Nanobody variants against a HicB family antitoxin

The target is a bacterial type II toxin-antitoxin system HicB family antitoxin: MSMSLKENIQAIIHRGEQQGYVAECLDINVVTQGETLDDVVYNLQEAVALHLEDENLTEFGLIDHPSILIKFELKFDSVPFLK

The starting nanobody, numbered sequentially along the chain rather than by an antibody scheme: QVQLVESGGGLVQAGDSLRLSCAASGRTSSINSVAWFRQAPGKEREFVAAITSKGGRTYYADSVRGRFTISKDNAKNTVNLRMNSLKSEDTAIYYCAASDRVIAGGEDLGGYYDYWGQGTQVTVSS

Predicted complex (target, then binder):
């Protein structure tokens, strides 16, 4: 029985401890940060590309051109504009 | 298991340069990121610089950008920190840290480093 390859790399973005944002991948060993959401998304794409450079994606369980599926973690009581 | 040993610290005058080295031993093939942190007496440990093994991407704290350079010597299996234009504010114990993760950044990411050296003292007299 062969396992199906994943179409995406999953990542979670959450607030940093002091300021900004941290992005962590769930499927590959990548962590990055950014001051804004736009920054951390850009940095995540770069870090994923760096990690996967010249790799056989099948060995990571991934299709040839995976997407990055990003989940943003927002704490309800820490997002005052949503209250 | 990975072990890290820092060297190159010492007493220098403001404006001088120093070069710190971090030698890694053990299961070093899994190391994907190396960083320098520092801690002055009575202060929290702070990020200084980091480098990734793949791509050689570098990251610097604002306080050292333009003065410090992190680099990797694959032949010697060391990561170096060249510190130019040293200021008294640079006085601290400097720690080498490593991770098996690609850690693309620095300041809030210290918790993702698993291996730490014992530190080397840098003292900058005015």
């Amino acid at each position: 029985m062969s396992m199906s390859l994943k179409e995406n790399i999953q990542a979670i973005i959450h607030r940093g401890e002091q300021q900004g944002y941290v992005a962590e991948c769930l499927d590959i060993n990548v962590v990055t940060q950014g001051e804004t959401l736009d920054d951390v998304v850009y940095n995540l794409q770069e870090a994923v590309a760096l990690h996967l450079e010249d790799e056989n994606l099948t060995e990571f369980g991934l299709i040839d051109h995976p997407s990055i599926l990003i989940k943003f973690e927002l704490k309800f009581d820490s997002v005052p504009f949503l209250k | 298991q990975v072990q890290l040993v820092e060297s190159g610290g010492g007493l220098v005058q403001a404006g001088d340069s120093l070069r710190l080295s971090c030698a890694a031993s053990g299961r070093t093939s899994s190391i994907n990121s190396v960083a320098w942190f520092r801690q002055a007496p009575g202060k929290e440990r702070e990020f200084v610089a980091a480098i990734t093994s793949k791509g050689g991407r570098t990251y610097y704290a604002d306080s050292v950008r333009g003065r410090f350079t992190i680099s990797k010597d694959n032949a010697k299996n060391t990561v170096n920190l060249r510190m130019n234009s040293l200021k008294s504010e640079d006085t601290a114990i400097y720690y080498c840290a490593a991770s098996d993760r690609v850690i693309a950044g620095g300041e809030d990411l210290g918790g993702y480093y698993d291996y730490w050296g014992q530190g080397t003292q840098v003292t900058v007299s005015s």

All structures and outcomes here are computed predictions, and none has been tested in the lab.

1. Going by predicted binding, is D108N something I'd regret ordering? Result: not really; modelled binding is about unchanged. In the binder's CDR3 loop, asparagine keeps the backbone hydrogen bond to target Q33 and adds one to the backbone of target Q19. The extra bond brings no clear benefit, so the starting design remains the incumbent, the best so far.

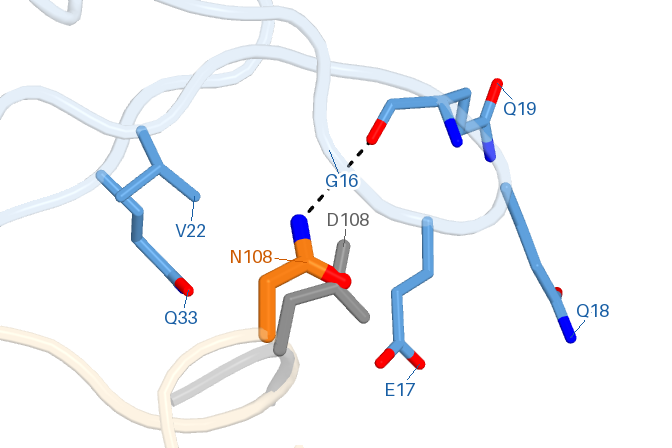
D108N near target Q19 and Q33, with the old side chain in gray, the new one in orange and target residues in blue. In every panel, a dashed line is a polar contact in that particular model; some don't hold up in repeat predictions, and the text doesn't count them.

2. Is the A104F variant predicted to bind the target worse? Result: no, better. Alanine in this CDR3 position contributes backbone hydrogen bonds to target V31 and T32. Phenylalanine pairs its backbone with V31 and Q33, and lays its ring against T32 and the target's helical residues N43, E46, A47 and L50. It probably fills a partly hydrophobic space between strand and helix that alanine leaves empty. A104F joins the incumbent.

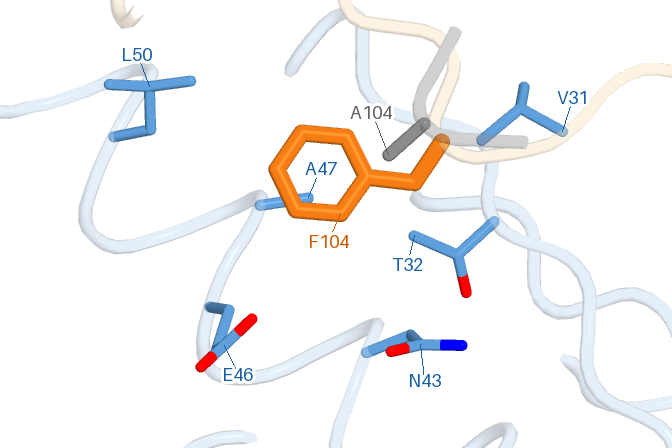
A104F among target V31, T32, N43, E46, A47 and L50.

3. Tighter or looser predicted binding after F104M? Result: looser. Methionine still reaches target E46, A47 and L50, but loses the packing against T32 and N43 and the backbone pairing with Q33. Being hydrophobic seems insufficient here: a slim, flexible chain likely fills the space less well than a broad ring. F104 stays.

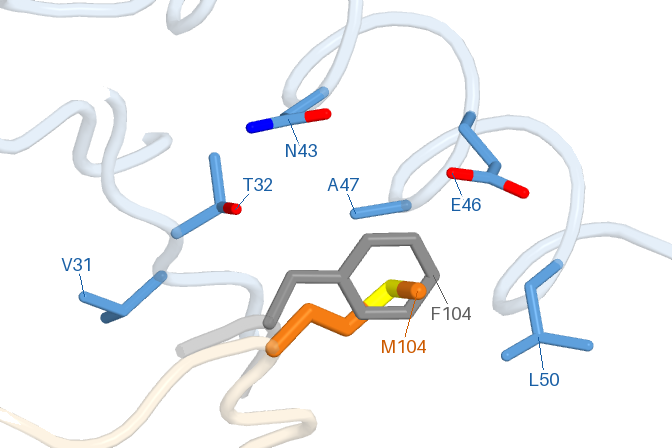
F104M with target T32, N43, E46, A47 and L50.

4. Would the predictions make me regret ordering V102I/F104Y/L109G? Result: probably; modelled binding gets far worse. The variant has no reliable docked position, so there are no new contacts to read. These CDR3 substitutions enlarge the residue beside target H51, add a hydroxyl to the ring against the helix, and remove the side chain covering target V22 and Q33. Any of them could be responsible, and none is kept.

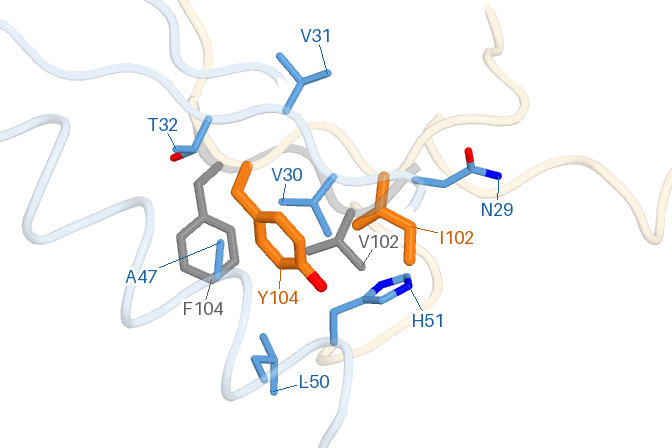
F104Y and V102I with target V31, T32, A47, L50 and H51.

5. Is the F104D variant expected to bind worse? Result: yes, far worse. Again, no dependable binding arrangement emerges. Aspartate would put a short, negative side chain where the ring meets target A47, L50 and the acidic E46. Lost packing, charge repulsion and the cost of pulling a charge out of water are all plausible causes.

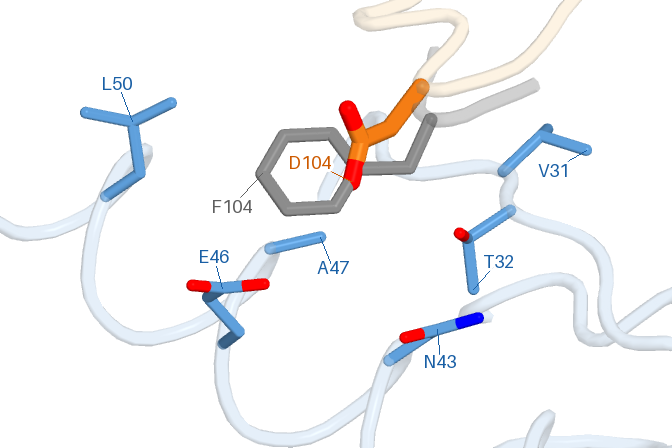
F104D with target T32, E46, A47 and L50.

6. Does Y112V tighten or loosen modelled binding? Result: it loosens it. The CDR3 tyrosine lies across the target's strand residues V22, E24 and V31, and hydrogen-bonds to E24. Valine makes no lasting contact, apparently lacking the reach, and it has no hydroxyl to offer. Binder L109 picks up a contact with V31, but that does not make up the loss.

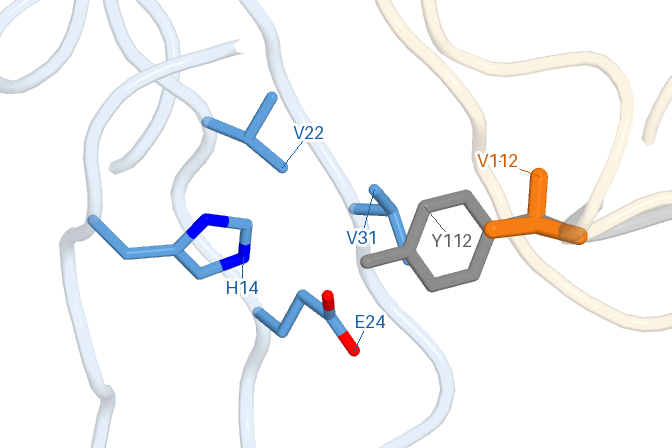
Y112V opposite target V22, E24 and V31.

7. On predicted binding, is K54W an order I'd regret? Result: probably; it comes out far worse. This CDR2 lysine hydrogen-bonds to the backbone of target L50, H51 and E53 and forms a salt bridge with E55. Tryptophan only rests against L50 and H51, while binder F104 loses touch with target N43 and E46. The end of a helix exposes backbone carbonyls that favor a positive group, which likely explains why a large ring is a poor replacement.

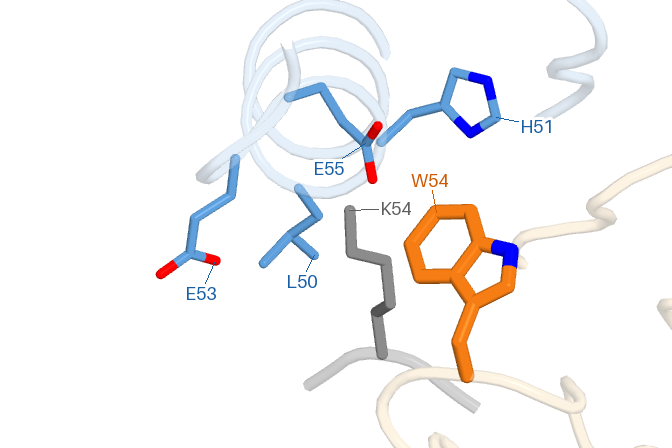
K54W beside target L50, H51, E53 and E55.

8. Is the L109R variant going to bind worse in the model? Result: yes, much worse. Leucine in CDR3 sits against target V22 and Q33, whereas the arginine variant finds no trustworthy placement on the target. A long, charged side chain may be hard to accommodate against the nonpolar V22, though there are no new contacts to confirm this.

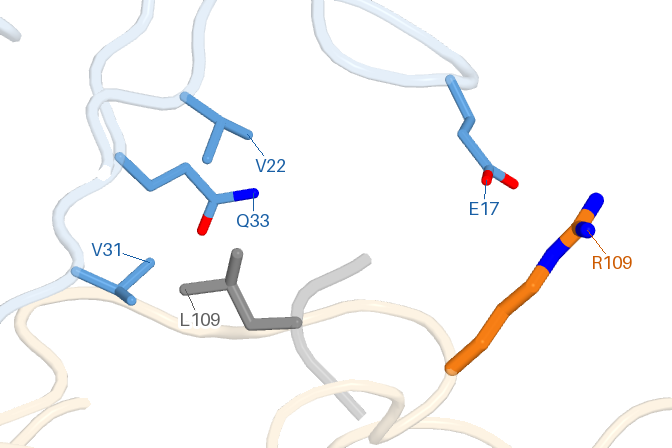
L109R, with the variant laid onto the earlier design's pose, near target E17, V22, V31 and Q33.

9. Tighter or looser after D100T/E107L/D108R, as computed? Result: far looser. In CDR3, T100 gains a backbone hydrogen bond to target N29, L107 trades its backbone bond to Q33 for packing, and R108 gives up aspartate's bond to the Q18 backbone with nothing steady in return. Binder F104 also loses its hold on target T32, Q33 and N43. The loop seems to sit less well, but no single substitution can be blamed.

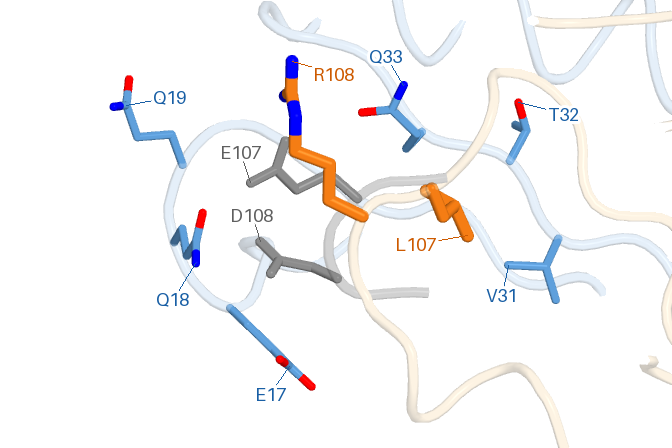
D108R and E107L near target E17, Q18, Q19 and Q33.

10. Is R101I/F104L/D108P something I'd regret ordering, if the predictions hold? Result: probably; binding gets worse. Binder I101 adds target V30 to its contacts with N29 and V31. L104 keeps the backbone pairing but no longer reaches N43 or L50, and P108 drops the bond to Q18 and only grazes Q33. The reduced packing at 104 echoes F104M, although the other substitutions may contribute. The incumbent still differs from the start only by A104F.

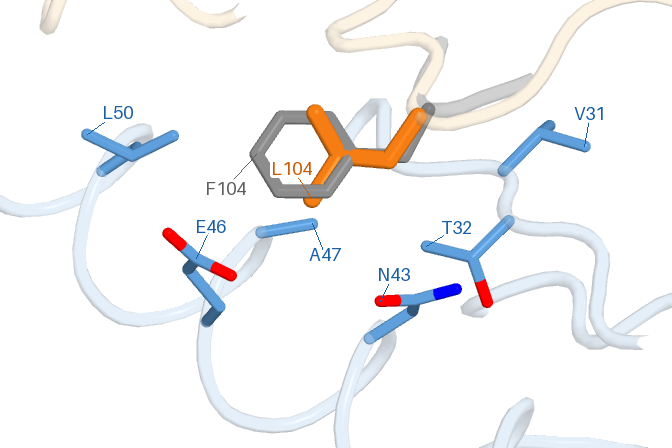
F104L with target T32, N43, E46, A47 and L50.

11. Is the V102F variant predicted to bind worse? Result: no, about equally. Valine in CDR3 pairs its backbone with target N29 and V31 and touches H51. Phenylalanine retains all this and extends to V30, A47 and L50, but binder F104 and G106 lose their backbone bonds to target Q33. The ring may gain packing at the price of nudging the loop, and it is not adopted.

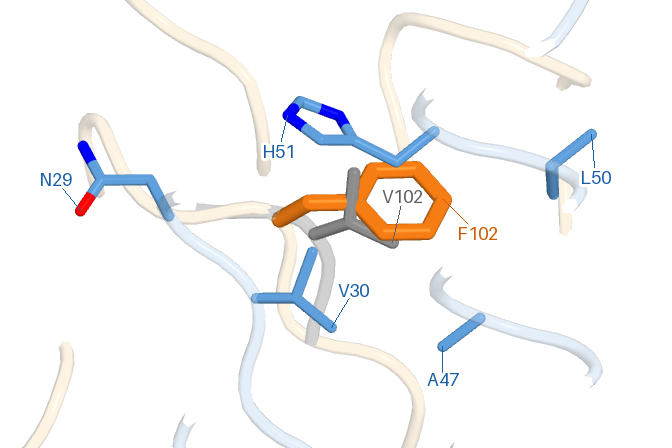
V102F among target V30, A47, L50 and H51.

12. Tighter or looser modelled binding after R57M/R101T/D108E? Result: neither, really. In CDR2, M57 exchanges the salt bridge with target E46 for contact with L50. Binder T101 adds V30, and E108 spreads along the target's G16 to Q19 loop with new backbone-directed hydrogen bonds. Meanwhile, binder F104 loses L50 and Y112 loses V22. Gains and losses may cancel, and the incumbent stands.

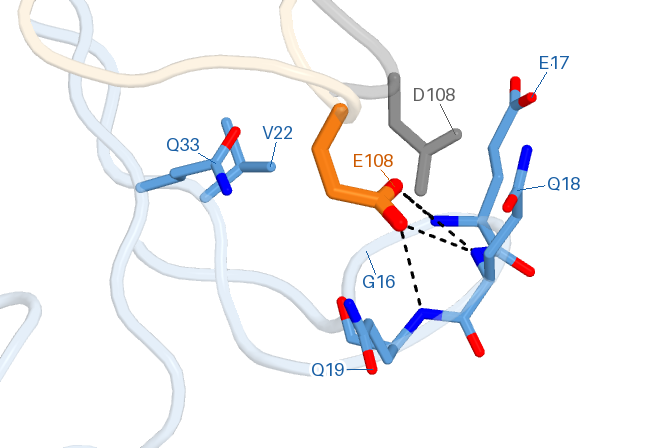
D108E alongside target G16, E17, Q18, Q19 and Q33.

13. Judging by the model, would I regret ordering G106Q? Result: probably; predicted binding gets worse. Both residues make a backbone hydrogen bond to target Q33, and the only contact lost is between binder F104 and target N43. Glycine may allow a bend in CDR3 that glutamine resists, but the contacts alone do not explain the drop.

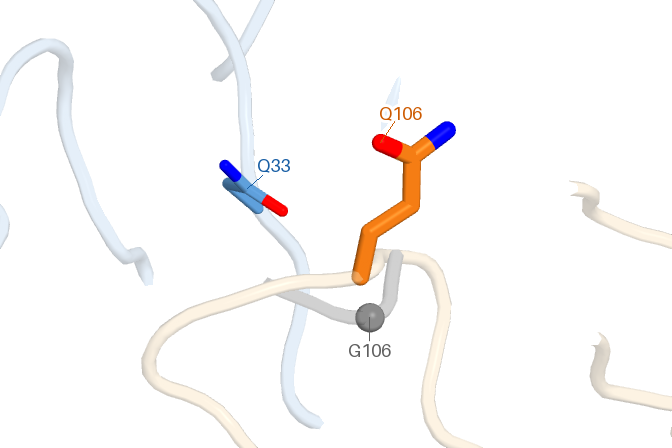
G106Q next to target Q33.

14. Is the V102L variant expected to bind worse? Result: no, better. Leucine preserves the backbone pairing with target N29 and V31 and the contact with H51, and adds A47 and L50. Binder F104 lets go of target N43, but the bonds to Q33 that V102F disrupts survive. Leucine seems long enough to reach the helix without a ring's disruptive bulk. V102L joins A104F in the incumbent.

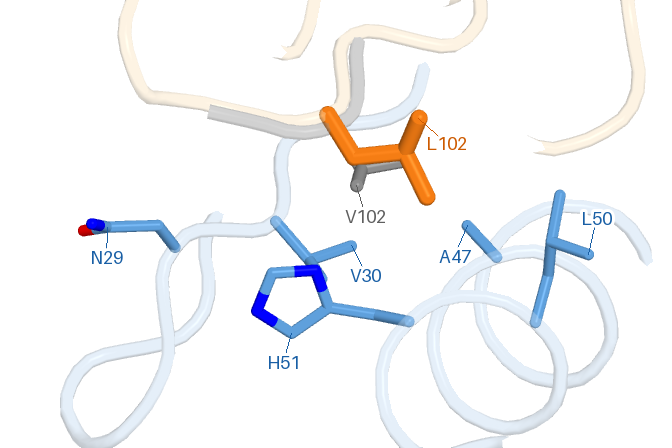
V102L among target N29, V30, A47, L50 and H51.

15. Tighter or looser predicted binding after N32R/S99T/E107R? Result: tighter. Neither R32 in CDR1 nor T99 in CDR3 holds a steady target contact. Binder R107 keeps the backbone bond to target Q33 and adds a salt bridge to E35, while binder K54 gains bonds to the backbone of target L50 and E53. Reversing a negative charge near E35 is an appealing explanation, but that substitution is not tested alone. All three enter the incumbent.

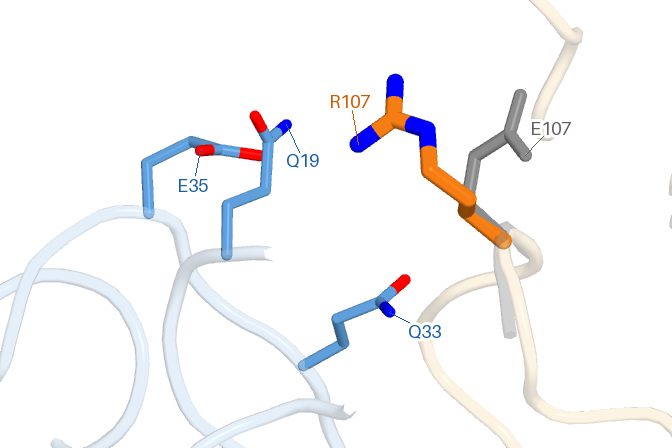
E107R near target Q19, Q33 and E35.

16. Is K54Y something I'd regret ordering, on computed binding? Result: probably; it gets far worse. Tyrosine touches target L50 and hydrogen-bonds to its backbone, but the bonds to H51 and E53 and the salt bridge to E55 vanish. Binder L102 and F104 also shed helix contacts. Together with K54W, this suggests that aromatic packing cannot replace lysine's charged tip.

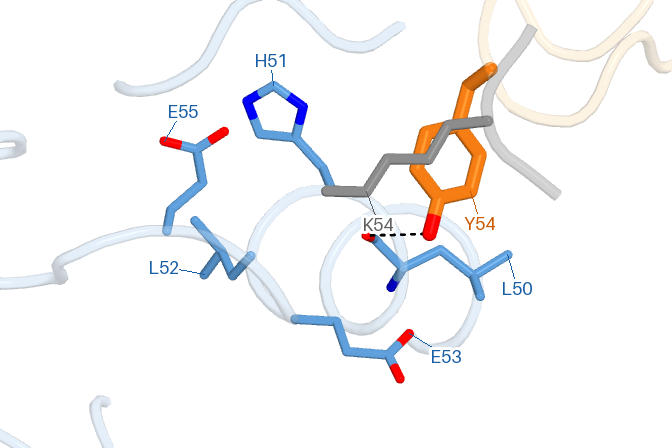
K54Y beside target L50, H51, E53 and E55.

17. Is the R101I variant going to bind worse, by prediction? Result: no, about equally. Arginine in CDR3 leans on target N29, and isoleucine adds V30 and V31 without disturbing other contacts. Extra nonpolar contact here appears to be worth little, so R101 stays.

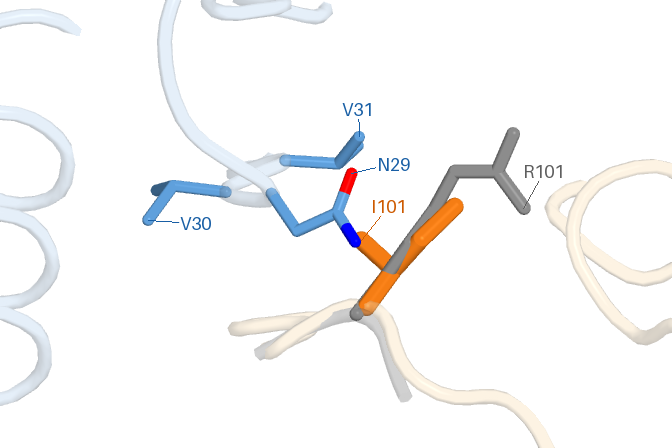
R101I against target N29, V30 and V31.

18. Does R32K/D100L/R101I make modelled binding tighter or looser? Result: neither, really. Binder K32 only brushes target H51, L100 is as marginal at N29 as the aspartate it replaces, and I101 again spans N29, V30 and V31. These positions look tolerant of such changes, and the incumbent is retained.

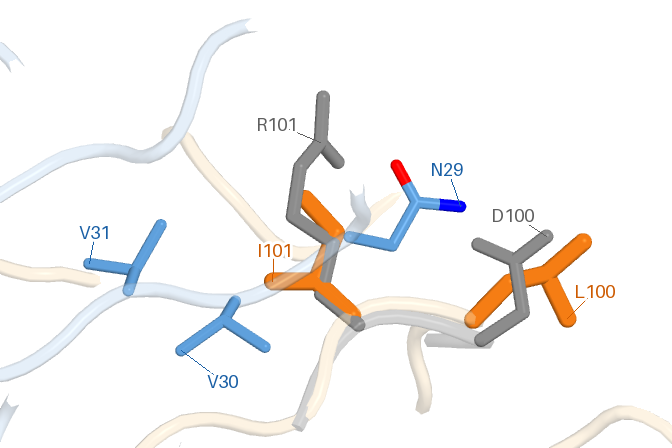
R101I and D100L near target N29, V30 and V31.

19. Would the predicted binding make me regret ordering D100L alone? Result: not really; it is about unchanged. Aspartate and leucine both make only glancing contact with target N29. Removing the charge probably matters little because this CDR3 side chain lies at the fringe of the interface. D100 stays.

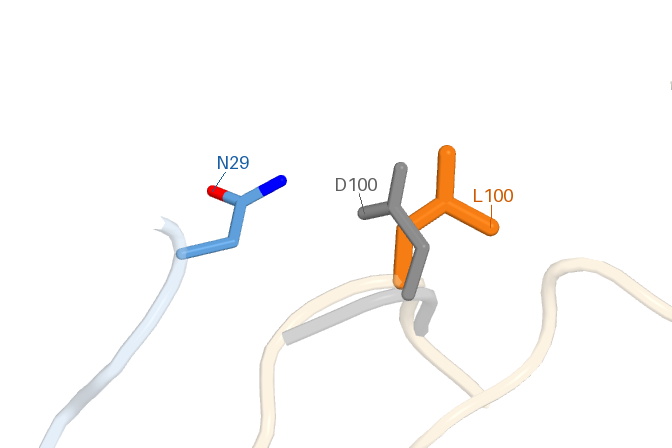
D100L near target N29.

The best design overall carries N32R/S99T/V102L/A104F/E107R and is predicted to bind far better than the start, with a confidently modelled interface: QVQLVESGGGLVQAGDSLRLSCAASGRTSSIRSVAWFRQAPGKEREFVAAITSKGGRTYYADSVRGRFTISKDNAKNTVNLRMNSLKSEDTAIYYCAATDRLIFGGRDLGGYYDYWGQGTQVTVSS

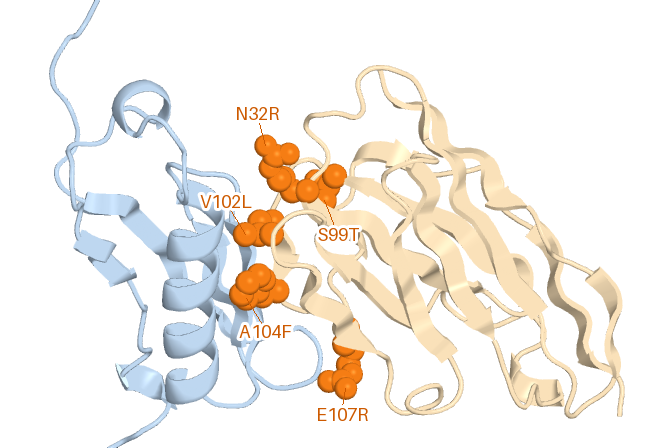
The whole final complex, with the target in pale blue, the binder in pale orange and the side chains that differ from the start as orange spheres.

So what does this target want? The predictions favor a CDR3 whose backbone pairs with target N29, V31 and Q33 while its side chains reach onto the neighboring helix. Binder position 104 does best with phenylalanine, and 102 with leucine, both against target A47 and L50. On the strand side, the predictions favor keeping leucine at 109 against target V22 and Q33, tyrosine at 112 for its reach and its hydrogen bond to target E24, and glycine at 106.

Positive charge is favored in specific places. Binder K54 engages the helix end and target E55, and R107 meets target E35, though its benefit is seen only alongside N32R and S99T. Binder R57 pairs with target E46, but one variant without it fares about as well. Single substitutions at binder positions 100, 101 and 108 make little difference.

The predictions argue against aromatics at 54, aspartate or methionine at 104, arginine at 109 and valine at 112. They also caution against adding contact for its own sake: it seems to pay most where a side chain fills the space between strand and helix and leaves the backbone pairing intact.